The target was an ankyrin repeat domain-containing protein from Helicobacter.

Target sequence: MKTLEELKAIFRESGGDIKDKFWELIKSNNLEAVKEFLKDYPIPEIFFEKWFNIGWRKVELEPFFPSPFVLAHAGLAYNKDKSFAMIEYFESLGLKADDQHEHWNALSSYIVWGGKNPKVIEYFLGKGATFETYCEYGNTPVHYFAFSQPKALEVALKAGANIEMKSIKTDDELRVGWNNIDSTPLYAAATDERGASCTEILLKYGAEVNAVHCSLRDDGTWFAVRSILDVAYGGKNKKLLKEAGAKTWKQLVKEYNIDTSLELSEQYRIYNELLEKKKKAK

Starting minibinder sequence: MTIKELLLEIAKANAEDDPERVVELIEELIEKTEDPKSKKRAKLSLKDFLESVAFGFSDYTKFILIMYLIEHFVKNEGVDIEWDEIPDIKAS

Predicted starting complex, target first:
Amino acid sequence: MKTLEELKAIFRESGGDIKDKFWELIKSNNLEAVKEFLKDYPIPEIFFEKWFNIGWRKVELEPFFPSPFVLAHAGLAYNKDKSFAMIEYFESLGLKADDQHEHWNALSSYIVWGGKNPKVIEYFLGKGATFETYCEYGNTPVHYFAFSQPKALEVALKAGANIEMKSIKTDDELRVGWNNIDSTPLYAAATDERGASCTEILLKYGAEVNAVHCSLRDDGTWFAVRSILDVAYGGKNKKLLKEAGAKTWKQLVKEYNIDTSLELSEQYRIYNELLEKKKKAK
Amino acid sequence: MTIKELLLEIAKANAEDDPERVVELIEELIEKTEDPKSKKRAKLSLKDFLESVAFGFSDYTKFILIMYLIEHFVKNEGVDIEWDEIPDIKAS
Repeated sequence: MKTLEELKAIFRESGGDIKDKFWELIKSNNLEAVKEFLKDYPIPEIFFEKWFNIGWRKVELEPFFPSPFVLAHAGLAYNKDKSFAMIEYFESLGLKADDQHEHWNALSSYIVWGGKNPKVIEYFLGKGATFETYCEYGNTPVHYFAFSQPKALEVALKAGANIEMKSIKTDDELRVGWNNIDSTPLYAAATDERGASCTEILLKYGAEVNAVHCSLRDDGTWFAVRSILDVAYGGKNKKLLKEAGAKTWKQLVKEYNIDTSLELSEQYRIYNELLEKKKKAK
Repeated sequence: MTIKELLLEIAKANAEDDPERVVELIEELIEKTEDPKSKKRAKLSLKDFLESVAFGFSDYTKFILIMYLIEHFVKNEGVDIEWDEIPDIKAS
């Protein structure tokens, strides 16, 4: 049996990537071929090279656990024969649907790669995979889908993803997860000028058009409170949002009689309390 | 180029799907940046951008990295960039 390093060298010399060959074998739904592949090419925790050549630069990569991506491809194999055999095989090897790489698990990875079958989605949900996972910037898979991935977004919403998922402040201020604290998927959609498909989907599903988010400076002081309309890009996006009742932060401050002499943090807290009261009174 | 011009060119290069140009511009930004924290932020953005290219991660990751880099300079170094000036992916 060849070592992992020997196998990587063979694929590197051929100009191929062993991971891409592996993905295609899984999706072909040929379980025997996958088992034979794994005898020669074990699933390693360091599946990628530490150095990856992108044609014009060598890139130093951090090792990561490929379990979410393996199970996502196994989910796509279901399309060939409507069987869970490929998924169950990898689960028998110890891979779990709720294993996570940043914000990705088997569920969110399956959907982003075009998976839409309700039985596969229900299977991964039943195994504990959720959409409540966060990258190092504090964003969720639903934020990622809302940015120009309308098919994945709608699949996720139909599967019960929380349309109001909020990004979080992270502990790593150098990765600047402090720029869009409490942002929603509608925030991500609003900045997408390639069309308003994700904005339309979110509005159709009842997204809060006057959600606000905040940005902090490096010293933790408040830099800004922003509405969805404040960050909107594109004439169609702005038109859709305005027609749905979206307002700028300045307009919301005026509408809700927010005292602008207060610290931004207090203005923000008061606004969100008033918004929640308004939503419950409806 | 000034810091402002570099930041806007970085966003433009990303919007045009020119990752080699984005890397060149971020490297120039690192060289031109004097503040140690800002230089560290730009170096981290470069590292994460390169990883995104290598893995083929989504456009949202690249967008976030660049937007956060720009906002660092606006918030902490007083660079005068308005949200509307920043190129986004493919205006039609």

All binding outcomes were computed from predicted structures, and nothing was measured.

Round 1 made two substitutions in the binder, Glu71 to His and Asp88 to Gly, and the variant was predicted to bind less avidly than the starting baseline. Glu71, in helix 4, had formed a salt bridge with target Arg226, while the loop residue Asp88 had rested against target Glu193 and Tyr233. The variant could not be placed reliably on the target, and neither substitution could be blamed alone.

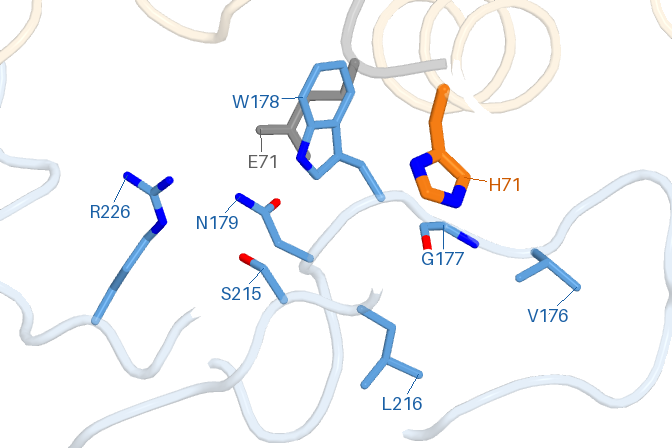
Glu71 to His, with the old side chain gray, the new one orange, and target residues including Asn179, Ser215 and Arg226 blue. The close-ups each come from a single predicted structure, whose polar contacts are dashed; the text counts only contacts that most of the models share.

In round 2, with Leu50 to Asp in helix 3, predicted binding stayed put. Leucine had touched target Trp56 and Val59, whereas aspartate kept Val59 and formed a salt bridge with target Arg57. The charge pair may have offset the lost hydrophobic contact. The baseline was unchanged.

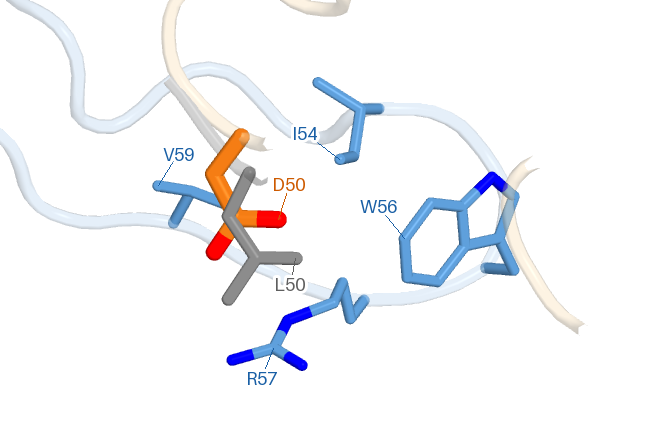
Leu50 to Asp beside target Ile54, Trp56, Arg57 and Val59.

With Asp88 to Arg installed in round 3, the design was predicted to be a far superior binder. Arginine stayed against target Tyr233, left Glu193 and donated a hydrogen bond to the backbone of target Thr191, while binder Ala91 gained contact with Glu193. Both the new bond and the removal of a negative charge beside a glutamate plausibly helped. This variant became the baseline.

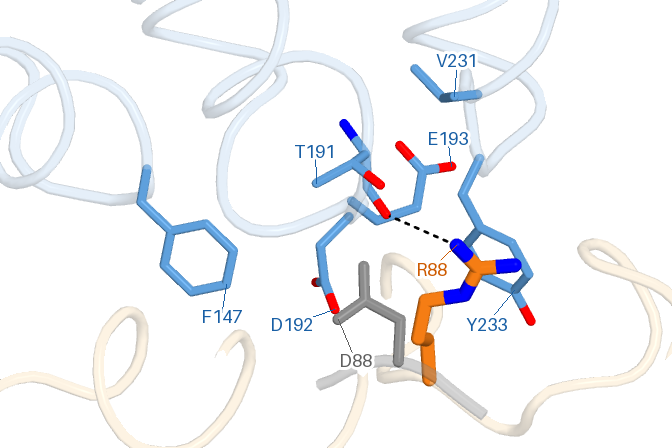
Asp88 to Arg with target residues including Thr191, Glu193 and Tyr233.

Round 4 combined Phe57 to Tyr, in a loop, with Phe63 to Val, in helix 4, and the variant was expected to bind less avidly than the baseline. Tyr57 replaced packing against target His101 with a hydrogen bond and reached target Trp104. Val63 retained target Phe147 but lost Thr191 and Asp192, and binder Glu51 came near the like-charged target Glu102. Reduced packing was a possible cause, though the substitutions were not separated. Both were dropped.

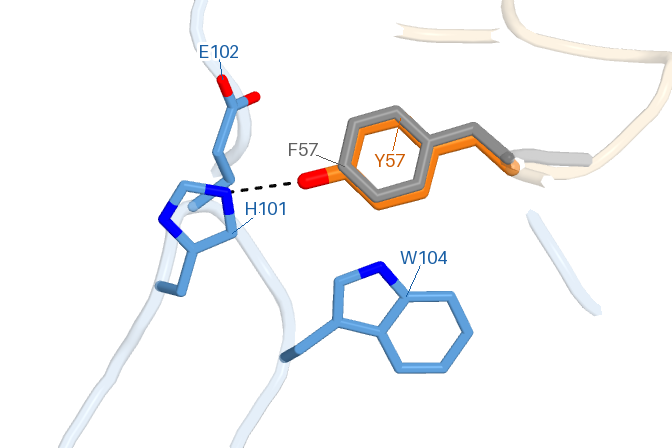
Phe57 to Tyr beside target His101, Glu102 and Trp104.

Predicted binding went down in round 5 with Lys75 to Pro in helix 4. Lysine had hydrogen-bonded to target Ser215 and the Leu216 backbone and lain against Leu216 and Phe223. Proline touched only target Trp178 and Phe223, and binder Glu71 lost its salt bridge to target Arg226. Lacking a backbone amide hydrogen, proline may have disturbed the helix. It was not kept.

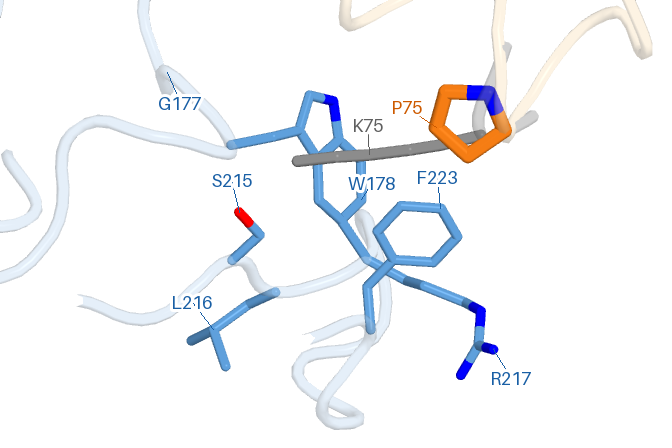
Lys75 to Pro with target residues including Trp178, Ser215, Leu216 and Phe223.

Round 6 installed Ile89 to Pro, giving a binder modelled as equivalent. Both residues lay against target Arg194, and binder Asn76 gained a hydrogen bond to the backbone of target Asp218. This loop position apparently accommodated the rigid ring, but the baseline stood.

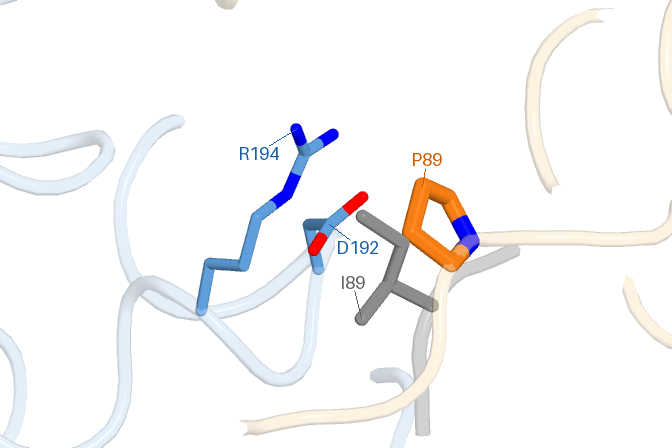
Ile89 to Pro beside target Asp192 and Arg194.

The round 7 variant, carrying Tyr60 to Phe and Lys75 to Ile in helix 4, was predicted to bind about as well as the baseline. Phe60 preserved the packing against target Asn139, His143, Tyr144, Phe147 and Ala188, suggesting that the ring mattered more than its hydroxyl. Ile75 gave up the lysine's hydrogen bonds and leaned on target Arg217 and Phe223. Neither substitution was carried forward.

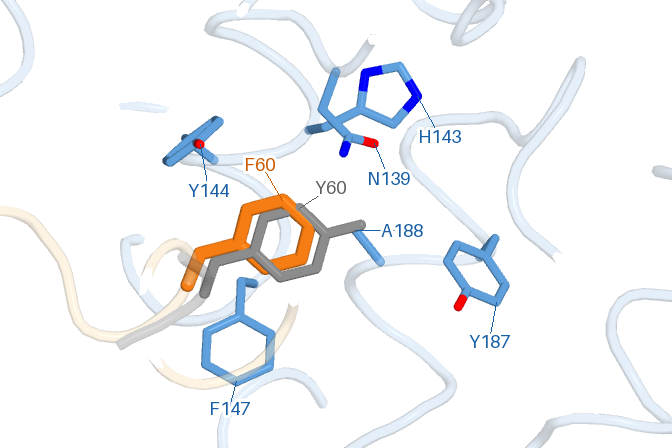
Tyr60 to Phe among target residues including Asn139, His143, Tyr144 and Phe147.

In round 8, Val23 to Tyr in helix 2 left computed binding where it was. Tyrosine maintained the contact with target Trp56 and added packing and a hydrogen bond to target Arg57. However, binder Glu27 lost its salt bridge to that arginine, so gain and loss may have cancelled. Valine was retained.

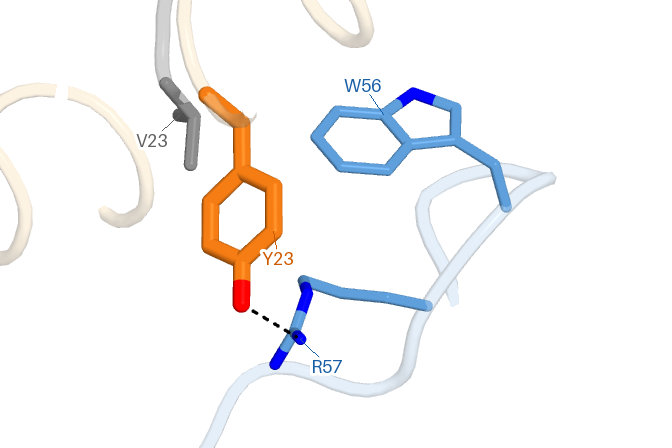
Val23 to Tyr beside target Trp56 and Arg57.

With Leu50 to Phe in round 9, the design was expected to be an equivalent binder. The ring left target Trp56, kept Val59 and reached Ile54 and Arg57. Elsewhere, binder Phe55 met target Phe52, but binder Glu51 approached the like charge of target Glu102. The rearrangement seemed to offer no net benefit, and leucine stayed.

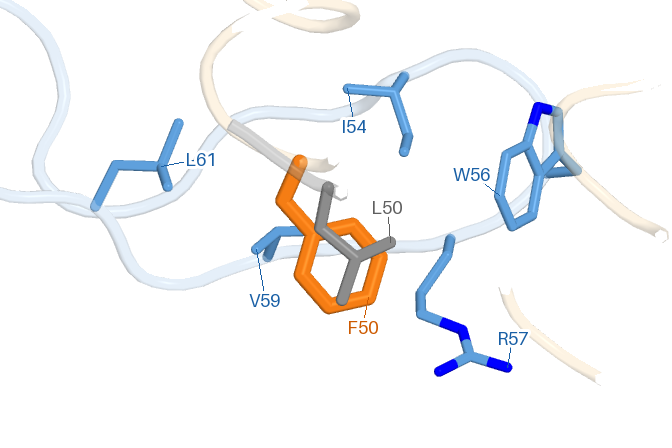
Leu50 to Phe with target Ile54, Trp56, Arg57, Val59 and Leu61.

Round 10 changed Glu20 to Lys in helix 2, and the variant was predicted to bind about as avidly as the baseline. Either side chain rested on target Trp56, which suggested that this contact depended little on charge. The substitution was not adopted.

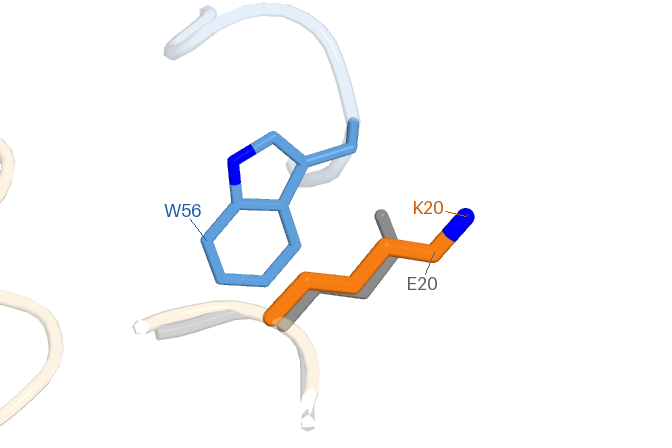
Glu20 to Lys beside target Trp56.

Modelled binding fell with Val23 to Leu in round 11. Leucine contacted target Ile54 and Arg57 instead of Trp56, and binder Tyr68 lost its hydrogen bond and packing with target Asn180. Because tyrosine at position 23 had kept Trp56 and been tolerated, leaving the tryptophan was a plausible cause. The baseline remained.

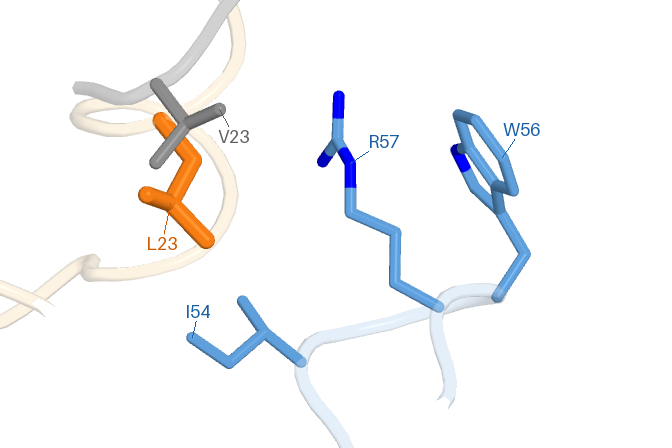
Val23 to Leu with target Ile54, Trp56 and Arg57.

Round 12 installed Val23 to Ile, yielding a binder predicted to be inferior. Although only a methylene larger than valine, isoleucine also lost target Trp56 and touched just Ile54. This supported the inference that contact with Trp56 mattered more here than hydrophobicity alone. Valine again stayed.

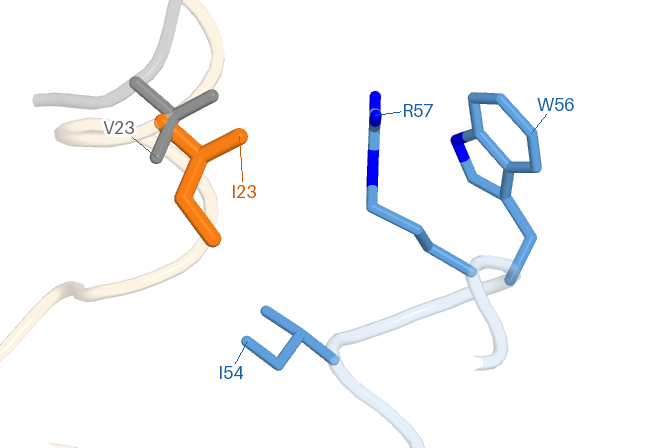
Val23 to Ile with target Ile54, Trp56 and Arg57.

The Tyr68 to Asn variant of round 13 was expected to bind more avidly than the baseline. From helix 4, tyrosine had contacted target Tyr137, Asn179 and Asn180, hydrogen-bonding to the last. Asparagine touched and hydrogen-bonded to Asn179 alone, while binder Trp83 gained packing against target Arg226. A compact amide may have suited this polar patch better than a bulky ring. This variant became the baseline.

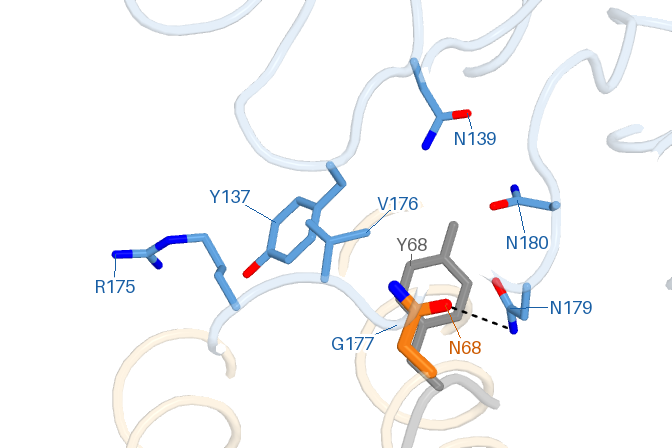
Tyr68 to Asn with target residues including Tyr137, Asn179 and Asn180.

In round 14, predicted binding held steady with Lys75 to Leu. Leucine kept the packing against target Arg217 and Phe223 without the hydrogen bonds to Ser215 and Leu216, implying that those bonds were dispensable. Binder Lys37 gained a salt bridge with target Glu173, while binder Trp83 lost target Arg226. The baseline did not change.

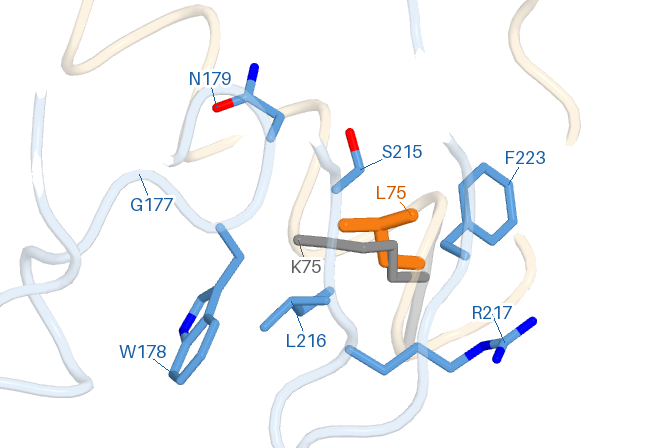
Lys75 to Leu with target residues including Ser215, Leu216, Arg217 and Phe223.

With Leu65 to Ile and Lys75 to Ala installed in helix 4, round 15 gave a binder predicted to be superior. Ile65 touched target Tyr137, as leucine had. Ala75 lost the lysine's hydrogen bonds but kept target Phe223 and bonded through its own backbone to target Arg217. Binder Asn76 also met Arg217, and binder Tyr60 gained a hydrogen bond to target Asn139. Small, helix-favoring alanine may have eased the fit, but neither substitution was tested alone. Both were kept.

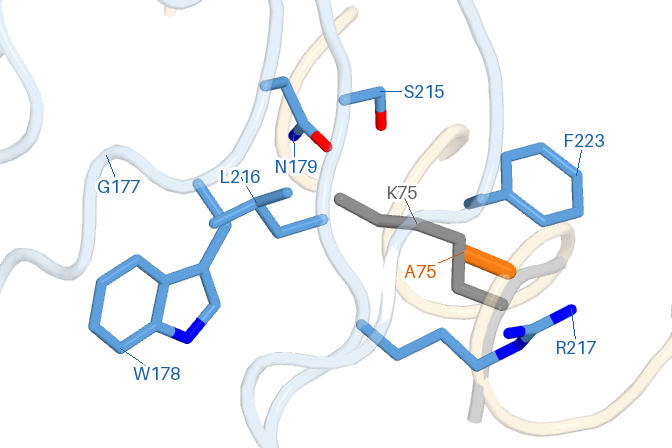
Lys75 to Ala with target residues including Ser215, Leu216, Arg217 and Phe223.

The best design of the series carried Leu65 to Ile, Tyr68 to Asn, Lys75 to Ala and Asp88 to Arg, and was predicted to bind far better than the start, with a confidently modelled interface.

Final sequence: MTIKELLLEIAKANAEDDPERVVELIEELIEKTEDPKSKKRAKLSLKDFLESVAFGFSDYTKFIIIMNLIEHFVANEGVDIEWDEIPRIKAS

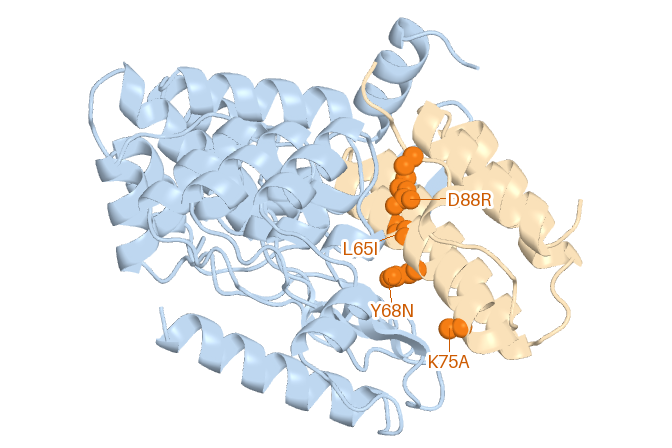
The whole final complex, with the target pale blue, the binder pale orange, and side chains that differ from the start as orange spheres.

Against this target, the predictions favored arginine at binder position 88, bonding to the target backbone at Thr191, which gave the one large gain. In helix 4 they favored aromatic rings at 60 and 63 against target Phe147, a small amide at 68 facing target Asn179, and alanine at 75 together with isoleucine at 65. In helix 2 they favored a residue at 23 that stayed on target Trp56, as valine did. The best model also retained salt bridges from binder Glu27, Asp48, Asp59 and Glu71 to target Arg57, Arg175, Arg194 and Arg226, respectively.

Binder positions 20, 50 and 89 tolerated the substitutions tried. The predictions disfavored proline at 75, leucine or isoleucine at 23, and the pairings of His71 with Gly88 and of Tyr57 with Val63.